User: The binder covers a largely helical surface, with some adjoining loops, on a MarR family transcriptional regulator from Bacillota.

Target: MKTQKDTVFLDLFQVIGLKLKKRADESIKELGLNAQQGKMIRYIYENQENNLIQKDLADRFHLRGASITSILQGLEQKGFIERKIPANNERQKNIYVLPKAIELIEAFSDSFQKVEDEIVQALTEEEKRILEGMLNKINERL

Starting minibinder: HFLSLDEAEREVLAFFRSRFFGFFPDSDVEDLIDYLLDSGFDEDEVRRIFRSAIQALRDSEGRRSEENRLLAEVVLDMFNDFGEERGWPPIELQ

Predicted structure:
Amino acid sequence: MKTQKDTVFLDLFQVIGLKLKKRADESIKELGLNAQQGKMIRYIYENQENNLIQKDLADRFHLRGASITSILQGLEQKGFIERKIPANNERQKNIYVLPKAIELIEAFSDSFQKVEDEIVQALTEEEKRILEGMLNKINERL
Amino acid sequence: HFLSLDEAEREVLAFFRSRFFGFFPDSDVEDLIDYLLDSGFDEDEVRRIFRSAIQALRDSEGRRSEENRLLAEVVLDMFNDFGEERGWPPIELQ
Repeated sequence: MKTQKDTVFLDLFQVIGLKLKKRADESIKELGLNAQQGKMIRYIYENQENNLIQKDLADRFHLRGASITSILQGLEQKGFIERKIPANNERQKNIYVLPKAIELIEAFSDSFQKVEDEIVQALTEEEKRILEGMLNKINERL
Repeated sequence: HFLSLDEAEREVLAFFRSRFFGFFPDSDVEDLIDYLLDSGFDEDEVRRIFRSAIQALRDSEGRRSEENRLLAEVVLDMFNDFGEERGWPPIELQ
């Protein structure tokens, strides 16, 4: 018998979270990216119309400039993004996804749907509704 | 650097275990890499330190051994992702 201090729900959330992270990262790697690259491509796609620059990415992902520079160079070399100086701003490059990345973004959605289905594959429709309600209740109180 | 390789391995392992309950964020692996580089370790030493700490985590015994193996796999992947962006060869466990 273990000592008191049973953290059943904390332990379950952590293990399930790690399993889901691993499955999601594997799905991204099957598309030719590591997980950091995949998250960054999606963010660039969603924000490129707002004069997105490298500093915005560093701030958003809480990464150091050297790490952002390396990730962007890799994405550029793989043909997923381009960096362009706006016609009237010579100091900072704006960052855009290329068509190759847009195809991957659609594939990300499909891959994440597979992960979603795996989460609930053993649950009935009623169990899914109950679980969603419980998770929402927990989320609202945290 | 002041810190021996063995001391650095123990610190990284302890960090992974302390982050276990907080849903380990990717940026923490970058911070650890930069911490070790700032402490004077070179690329090969950083790779060795991480490999040894992750191996120790995966090989741990006891009640939480399955959870530690899963965490070791996740941390290994995160380290190799950041290493790839730095031009480092990946590490492998035994």

How do they meet?

Model: The binder's fourth helix lies across the target's Val15, Leu18 and nearby lysines, reaching Asn34 and Gln36. A binder loop and the second helix add contacts. All structures and binding effects here are computed, with nothing measured experimentally.

User: In the binder, is Phe20 to Leu with Glu85 to Leu neutral for binding?

Model: No, it's predicted to be beneficial, and this candidate becomes the working design. Glu85 hydrogen-bonds to the target's Asn34, Gln37 and Ser70; leucine gives that up but rests against Gln36 and Ile71. Position 20 has no lasting contact either way. Nonpolar packing at 85 may suit this spot, though the substitutions aren't separated.

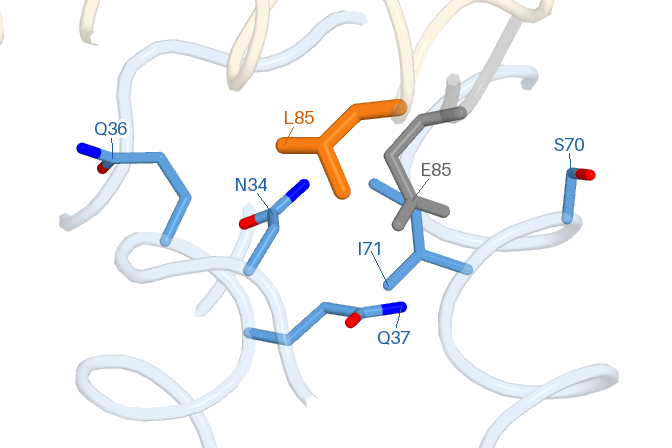
Glu85 to Leu near the target's Asn34, Gln36, Gln37 and Ile71, with the old side chain gray, the new one orange and target residues blue. Each close-up shows one of several predicted models, with close polar atoms joined by dashes; the discussion ignores those that don't recur across predictions.

User: Would I regret ordering Glu9 to Val, Phe16 to Met, Phe23 to Gly and Asp26 to Ser?

Model: Probably; predicted binding gets worse. Gly23 has no ring to lay against the target's Phe13, and uncharged Ser26 loses the salt bridges to the target's Lys21 and Lys39. Either loss could matter. Positions 9 and 16 make no consistent contact.

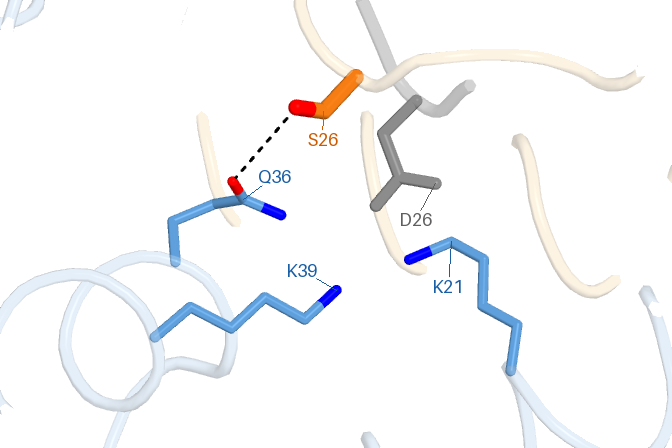
Asp26 to Ser, with the target's Lys21, Gln36 and Lys39.

User: Assume Arg19 to Glu, Glu30 to Arg, Arg64 to Met and Leu85 to Ile. Does predicted binding drop?

Model: No, it stays about level, so the working design stands. Ile85 keeps leucine's contacts with the target's Gln36 and Ile71. Met64 loses a salt bridge to the target's Asp11, while Arg30 gains a hydrogen bond to the target's Phe61 backbone, perhaps compensating. Position 19 remains peripheral.

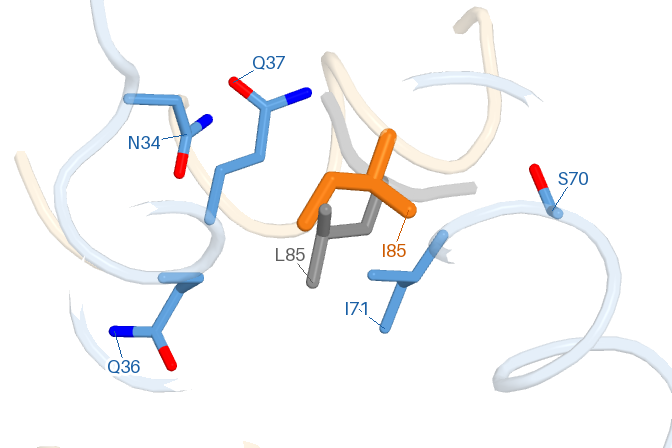
Leu85 to Ile, with the target's Gln36 and Ile71.

User: Is Leu71 to Val with Asp81 to Leu a neutral change?

Model: No, it's predicted to be detrimental. The shorter Val71 hardly reaches the target's Leu18. Leu81 sits against the target's Asn34 and Gln36 but loses aspartate's salt bridge to Lys29 and backbone hydrogen bond with Asn34. New polar contacts from the binder's Arg19 apparently don't make up the difference.

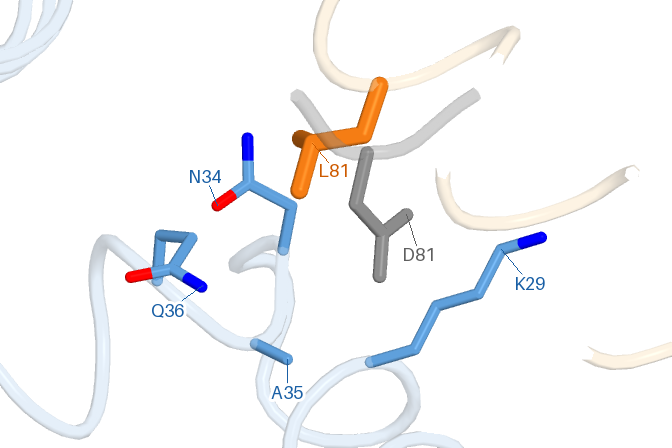
Asp81 to Leu, with the target's Lys29, Asn34 and Gln36.

User: Would I regret Leu70 to Trp, Glu73 to Ala, Asp81 to Leu and Phe82 to Tyr?

Model: Probably; predicted binding gets far worse. The original residues pack against the target's Leu18, Lys19 and Gln36 and pair with its Lys22 and Lys29. The candidate can't be placed reliably, so its contacts are unknown. Adding bulk while removing charges may disrupt the helix's fit.

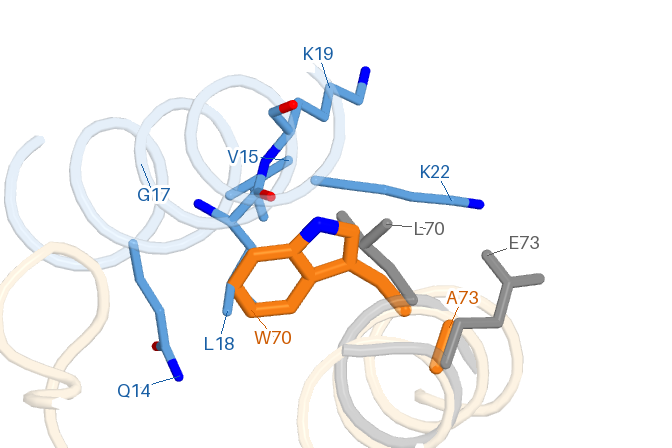
Leu70 to Trp and Glu73 to Ala, laid onto the earlier pose near the target's Leu18, Lys19 and Lys22.

User: Suppose Asp34 to Arg and Glu73 to Ser. Is binding expected to fall?

Model: No, it's expected to hold roughly steady, and neither is kept. Position 34 trades a salt bridge with the target's Arg64 for packing and hydrogen bonding with His62. Ser73 replaces a salt bridge to the target's Lys22 with a hydrogen bond. Both charge pairs seem replaceable by other polar contacts.

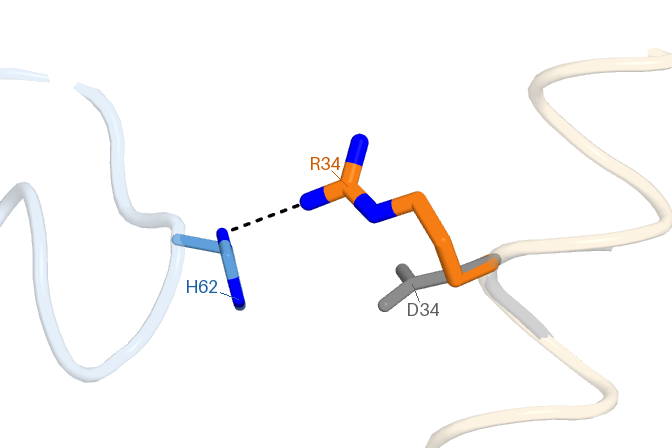
Asp34 to Arg near the target's His62, with the old binder laid onto the new pose.

User: Are Phe23 to Trp, Val74 to His, Asp81 to Thr and Phe82 to Asn neutral together?

Model: No, they're predicted to be highly detrimental. The working design uses these positions to engage the target's Phe13, Leu18, Lys21, Lys29 and Gln36. No trustworthy arrangement emerges for the candidate. Polar groups at the packing positions 74 and 82 could contribute, but blame can't be assigned.

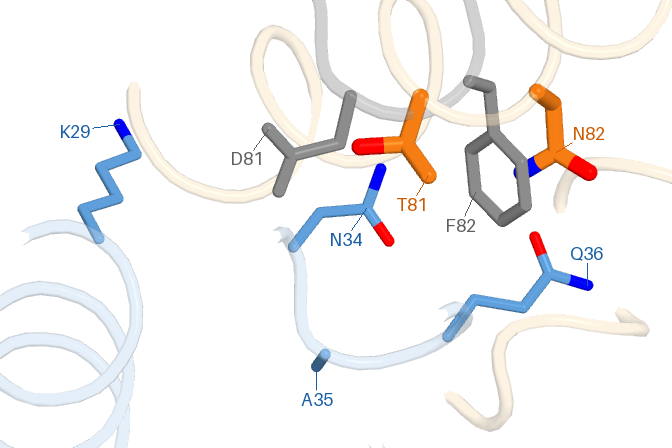
Asp81 to Thr and Phe82 to Asn, with the target's Lys29, Asn34 and Gln36.

User: Would I be sorry to order Phe23 to Asn, Asp26 to His, Asp34 to Glu and Val74 to Ala?

Model: Probably; modelled binding is much worse. Asn23 leaves the target's Phe13, and little Ala74 only grazes its Leu18. His26 hydrogen-bonds to the target's Lys39 and Glu34 lies against its Arg64, but neither retains a salt bridge. Lost packing and lost charge pairing plausibly add up.

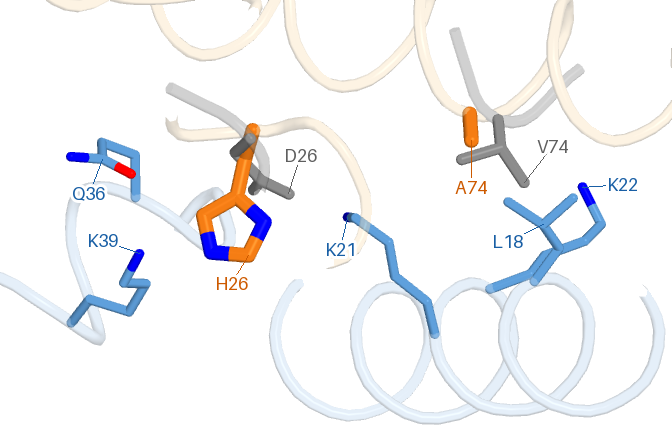
Asp26 to His and Val74 to Ala, with the target's Leu18, Lys21 and Lys39.

User: Assume Leu37 to Phe, Asp81 to Asn, Phe82 to Tyr and Leu85 to Asn. Does binding drop?

Model: Yes, it's predicted to drop sharply. Asn81 resembles aspartate in shape but lacks the charge to pair with the target's Lys29. Tyr82 loses its hold on the target's Gln36. So does Asn85, though it hydrogen-bonds to the target's Asn34 and Gln37. Position 37 stays marginal. The new hydrogen bonds seem insufficient compensation.

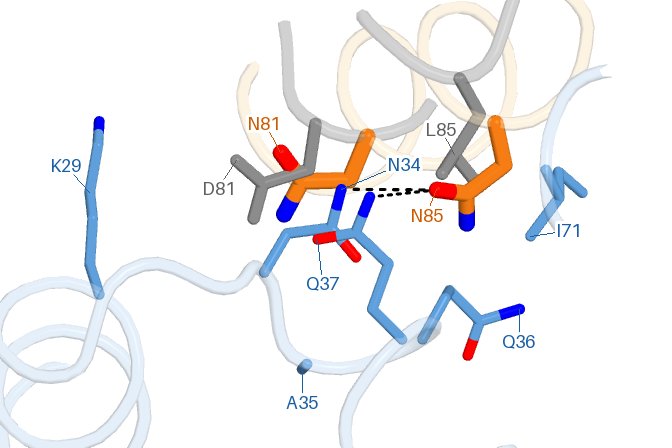
Leu85 to Asn and Asp81 to Asn, with the target's Lys29, Asn34, Gln36 and Gln37.

User: Is it neutral to combine Glu30 to Asn, Asp31 to Pro, Asp34 to Asn and Glu67 to Ile?

Model: No, it's predicted to be beneficial, and this becomes the working design. The new asparagines hydrogen-bond to the target's loop backbone at Phe61 and His62, and Pro31 settles against His62. Ile67 extends packing from the target's Val15 to Asp11 and Gln14, removing a negative charge near Asp11. These gains may outweigh the salt bridges lost to the target's Arg64 and Lys21.

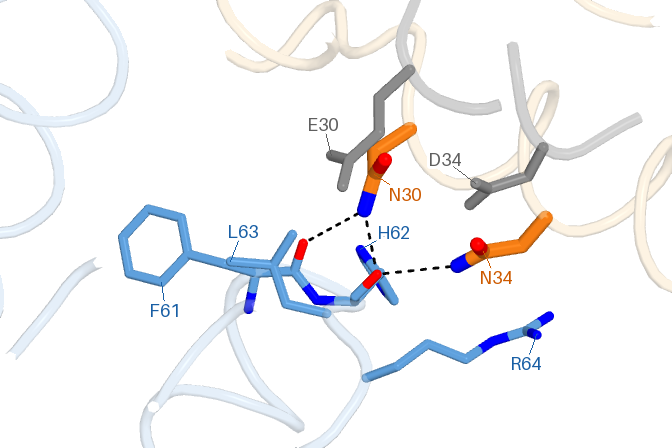
Glu30 to Asn and Asp34 to Asn, with the target's Phe61, His62 and Arg64.

User: Would I regret Phe21 to Asn, Gly22 to Val, Leu37 to Glu and Leu71 to Tyr?

Model: Not really; predicted binding is about unchanged, and the working design stays. Tyr71 meets the target's Leu18 as leucine does, suggesting room for a ring, although the binder's Val74 loses that contact. The other substituted positions make little or no contact before or after.

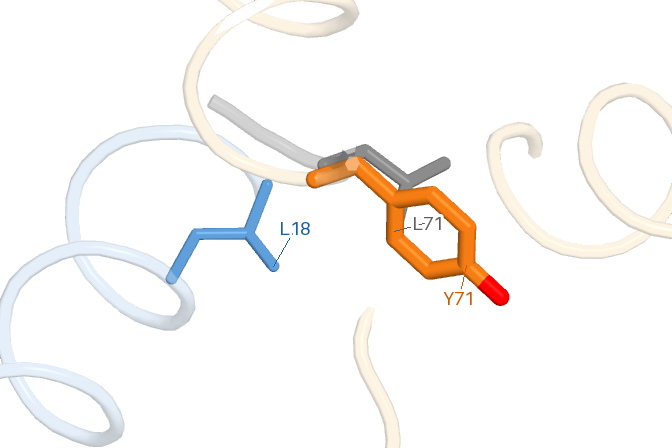
Leu71 to Tyr, with the target's Leu18.

User: Suppose just Leu37 to Glu and Arg64 to Met. Is binding predicted to fall?

Model: No, it's predicted to rise, and both are carried forward. Met64 surrenders the salt bridge to the target's Asp11, and Glu37 only brushes the target's Arg64, so their own contacts don't explain it. The effect may be indirect: the binder's Arg19 gains a hydrogen bond to the target's Gln14, and the binder's Asn34 now packs against the target's Arg64. Both substitutions appeared in earlier level candidates, so context seems to matter.

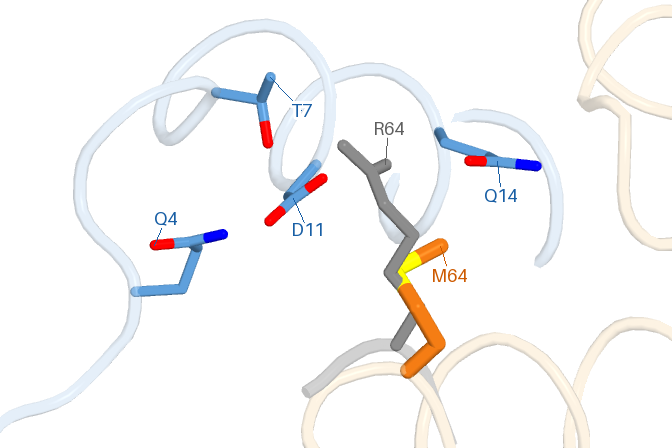
Arg64 to Met, with the target's Asp11 and Gln14.

User: Is Phe21 to Ala with Phe23 to Tyr neutral?

Model: No, it's predicted to be detrimental. Phe23 nestles against the target's Leu10, Phe13 and Gln14, whereas Tyr23 makes no lasting contact. The added hydroxyl may suit this largely nonpolar patch poorly. Ala21 merely skims the target's Gln14, but could also reshape the binder's loop.

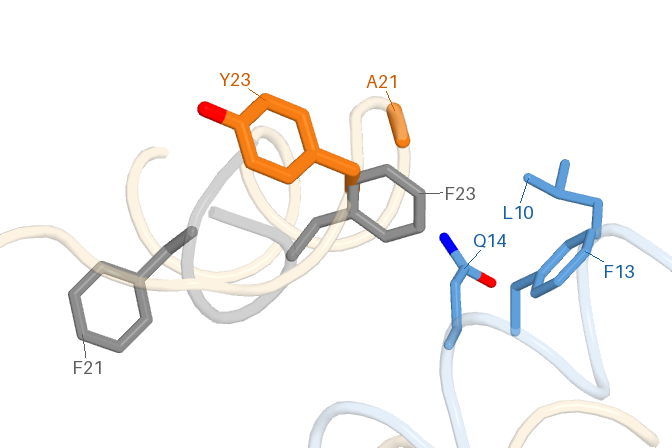
Phe23 to Tyr and Phe21 to Ala, with the target's Leu10, Phe13 and Gln14.

User: Is Phe23 to Gly with Phe82 to Ile an order I'd regret?

Model: Probably; computed binding gets worse. Gly23 vacates the patch around the target's Phe13, and Ile82 keeps the target's Gln36 but misses Leu63. The binder's Phe24 picks up contacts with the target's Leu18 and Lys21, apparently without replacing what is lost.

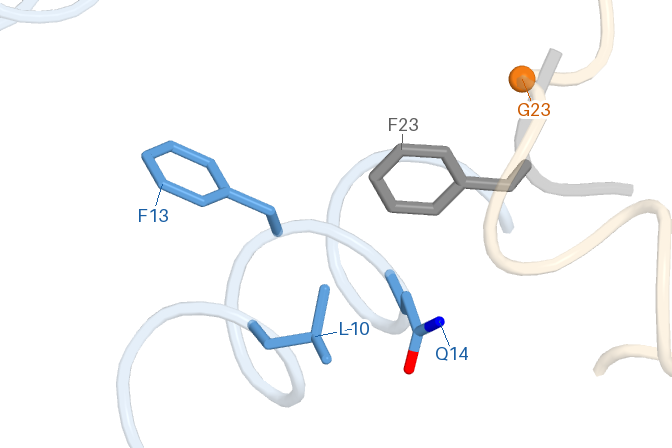
Phe23 to Gly, with the target's Leu10, Phe13 and Gln14.

User: Assume Arg19 to Asn, Gly22 to Val, Phe23 to Asp and Leu85 to Asp. Does binding drop?

Model: Yes, it's predicted to drop. Arg19 by now reaches the target's Leu10, Asp11 and Gln14; Asn19 holds none of these, and Val22 and Asp23 make no stable contact. Asp85 swaps packing for hydrogen bonds with the target's Asn34, Gln36 and Gln37. The loop's lost grip is a plausible cause, and burying a charge at 85 may add cost.

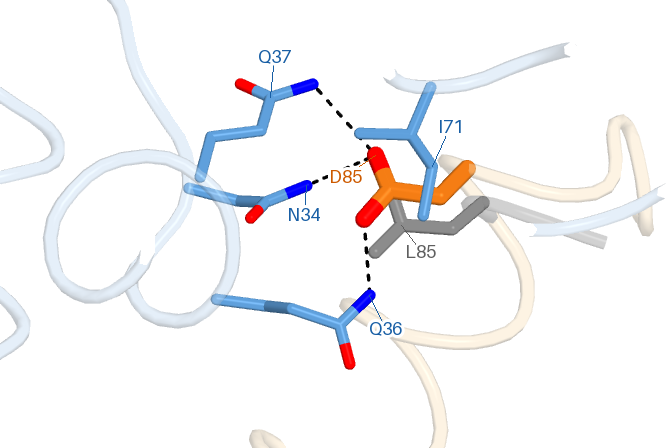
Leu85 to Asp, with the target's Asn34, Gln36, Gln37 and Ile71.

User: Is Leu71 to Ile with Phe82 to Leu neutral?

Model: Yes, about neutral in the predictions, so neither is adopted. Ile71 still meets the target's Leu18, and Leu82 retains the target's Gln36 while losing Leu63. Similar nonpolar side chains seem tolerated, perhaps helped by a new salt bridge from the binder's Glu66 to the target's Lys19.

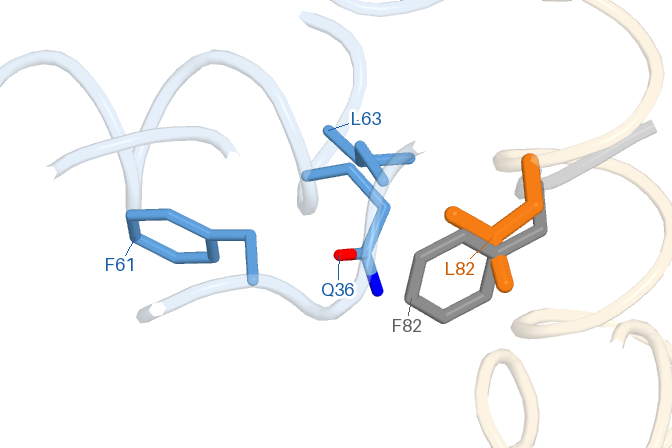
Phe82 to Leu, with the target's Gln36 and Leu63.

User: Would I regret Arg19 to Asn with Val74 to Leu?

Model: Probably; predicted binding gets worse. Asn19 loses the salt bridge to the target's Asp11 and scarcely reaches Gln14. Val74 fits among the target's Leu18, Lys21 and Lys22, while the larger leucine keeps only Lys21. Either substitution could be responsible.

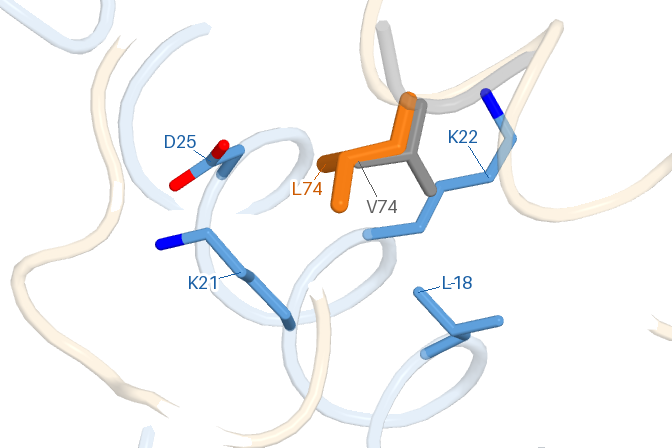
Val74 to Leu, with the target's Leu18, Lys21 and Lys22.

User: Which design comes out best overall?

Model: The working design carrying Phe20 to Leu, Glu30 to Asn, Asp31 to Pro, Asp34 to Asn, Leu37 to Glu, Arg64 to Met, Glu67 to Ile and Glu85 to Leu. Its predicted binding is far better than the start's, with a confidently modelled interface.

Final design: HFLSLDEAEREVLAFFRSRLFGFFPDSDVNPLINYLEDSGFDEDEVRRIFRSAIQALRDSEGRMSEINRLLAEVVLDMFNDFGELRGWPPIELQ

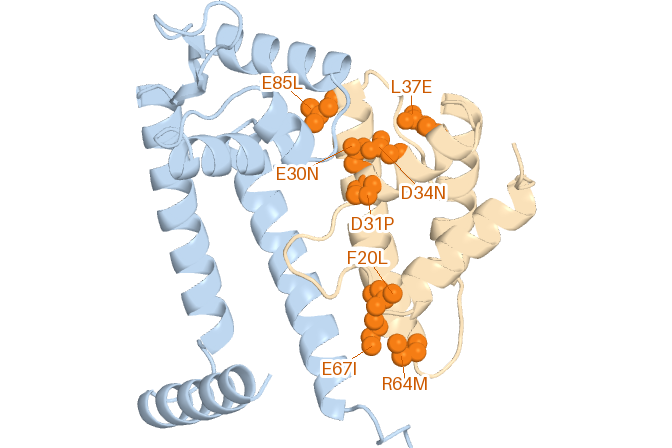
The final complex, with the target pale blue, the binder pale orange and side chains that differ from the start as orange spheres.

User: What does this target want from a binder?

Model: The predictions favor a nonpolar helix face, with Ile67, Leu70, Leu71 and Val74 covering the target's Val15, Leu18 and neighboring lysines. Binder position 71 tolerates isoleucine or tyrosine, while 74 does best as valine. Further along, they favor the binder's Asp81 paired with the target's Lys29, phenylalanine or leucine at 82, and leucine or isoleucine at 85 against the target's Gln36 and Ile71.

In the binder's loop, they favor Phe23 on the target's Leu10 and Phe13 and, in the final arrangement, Arg19 beside the target's Asp11. The binder's Asn30, Pro31 and Asn34 suit the target loop around His62.

They disfavor replacing the binder's Phe23, Val74 or Asp81, and putting polar side chains at 82 or 85. Since substitutions always come in groups, these preferences are inferences, firmest where the pattern recurs.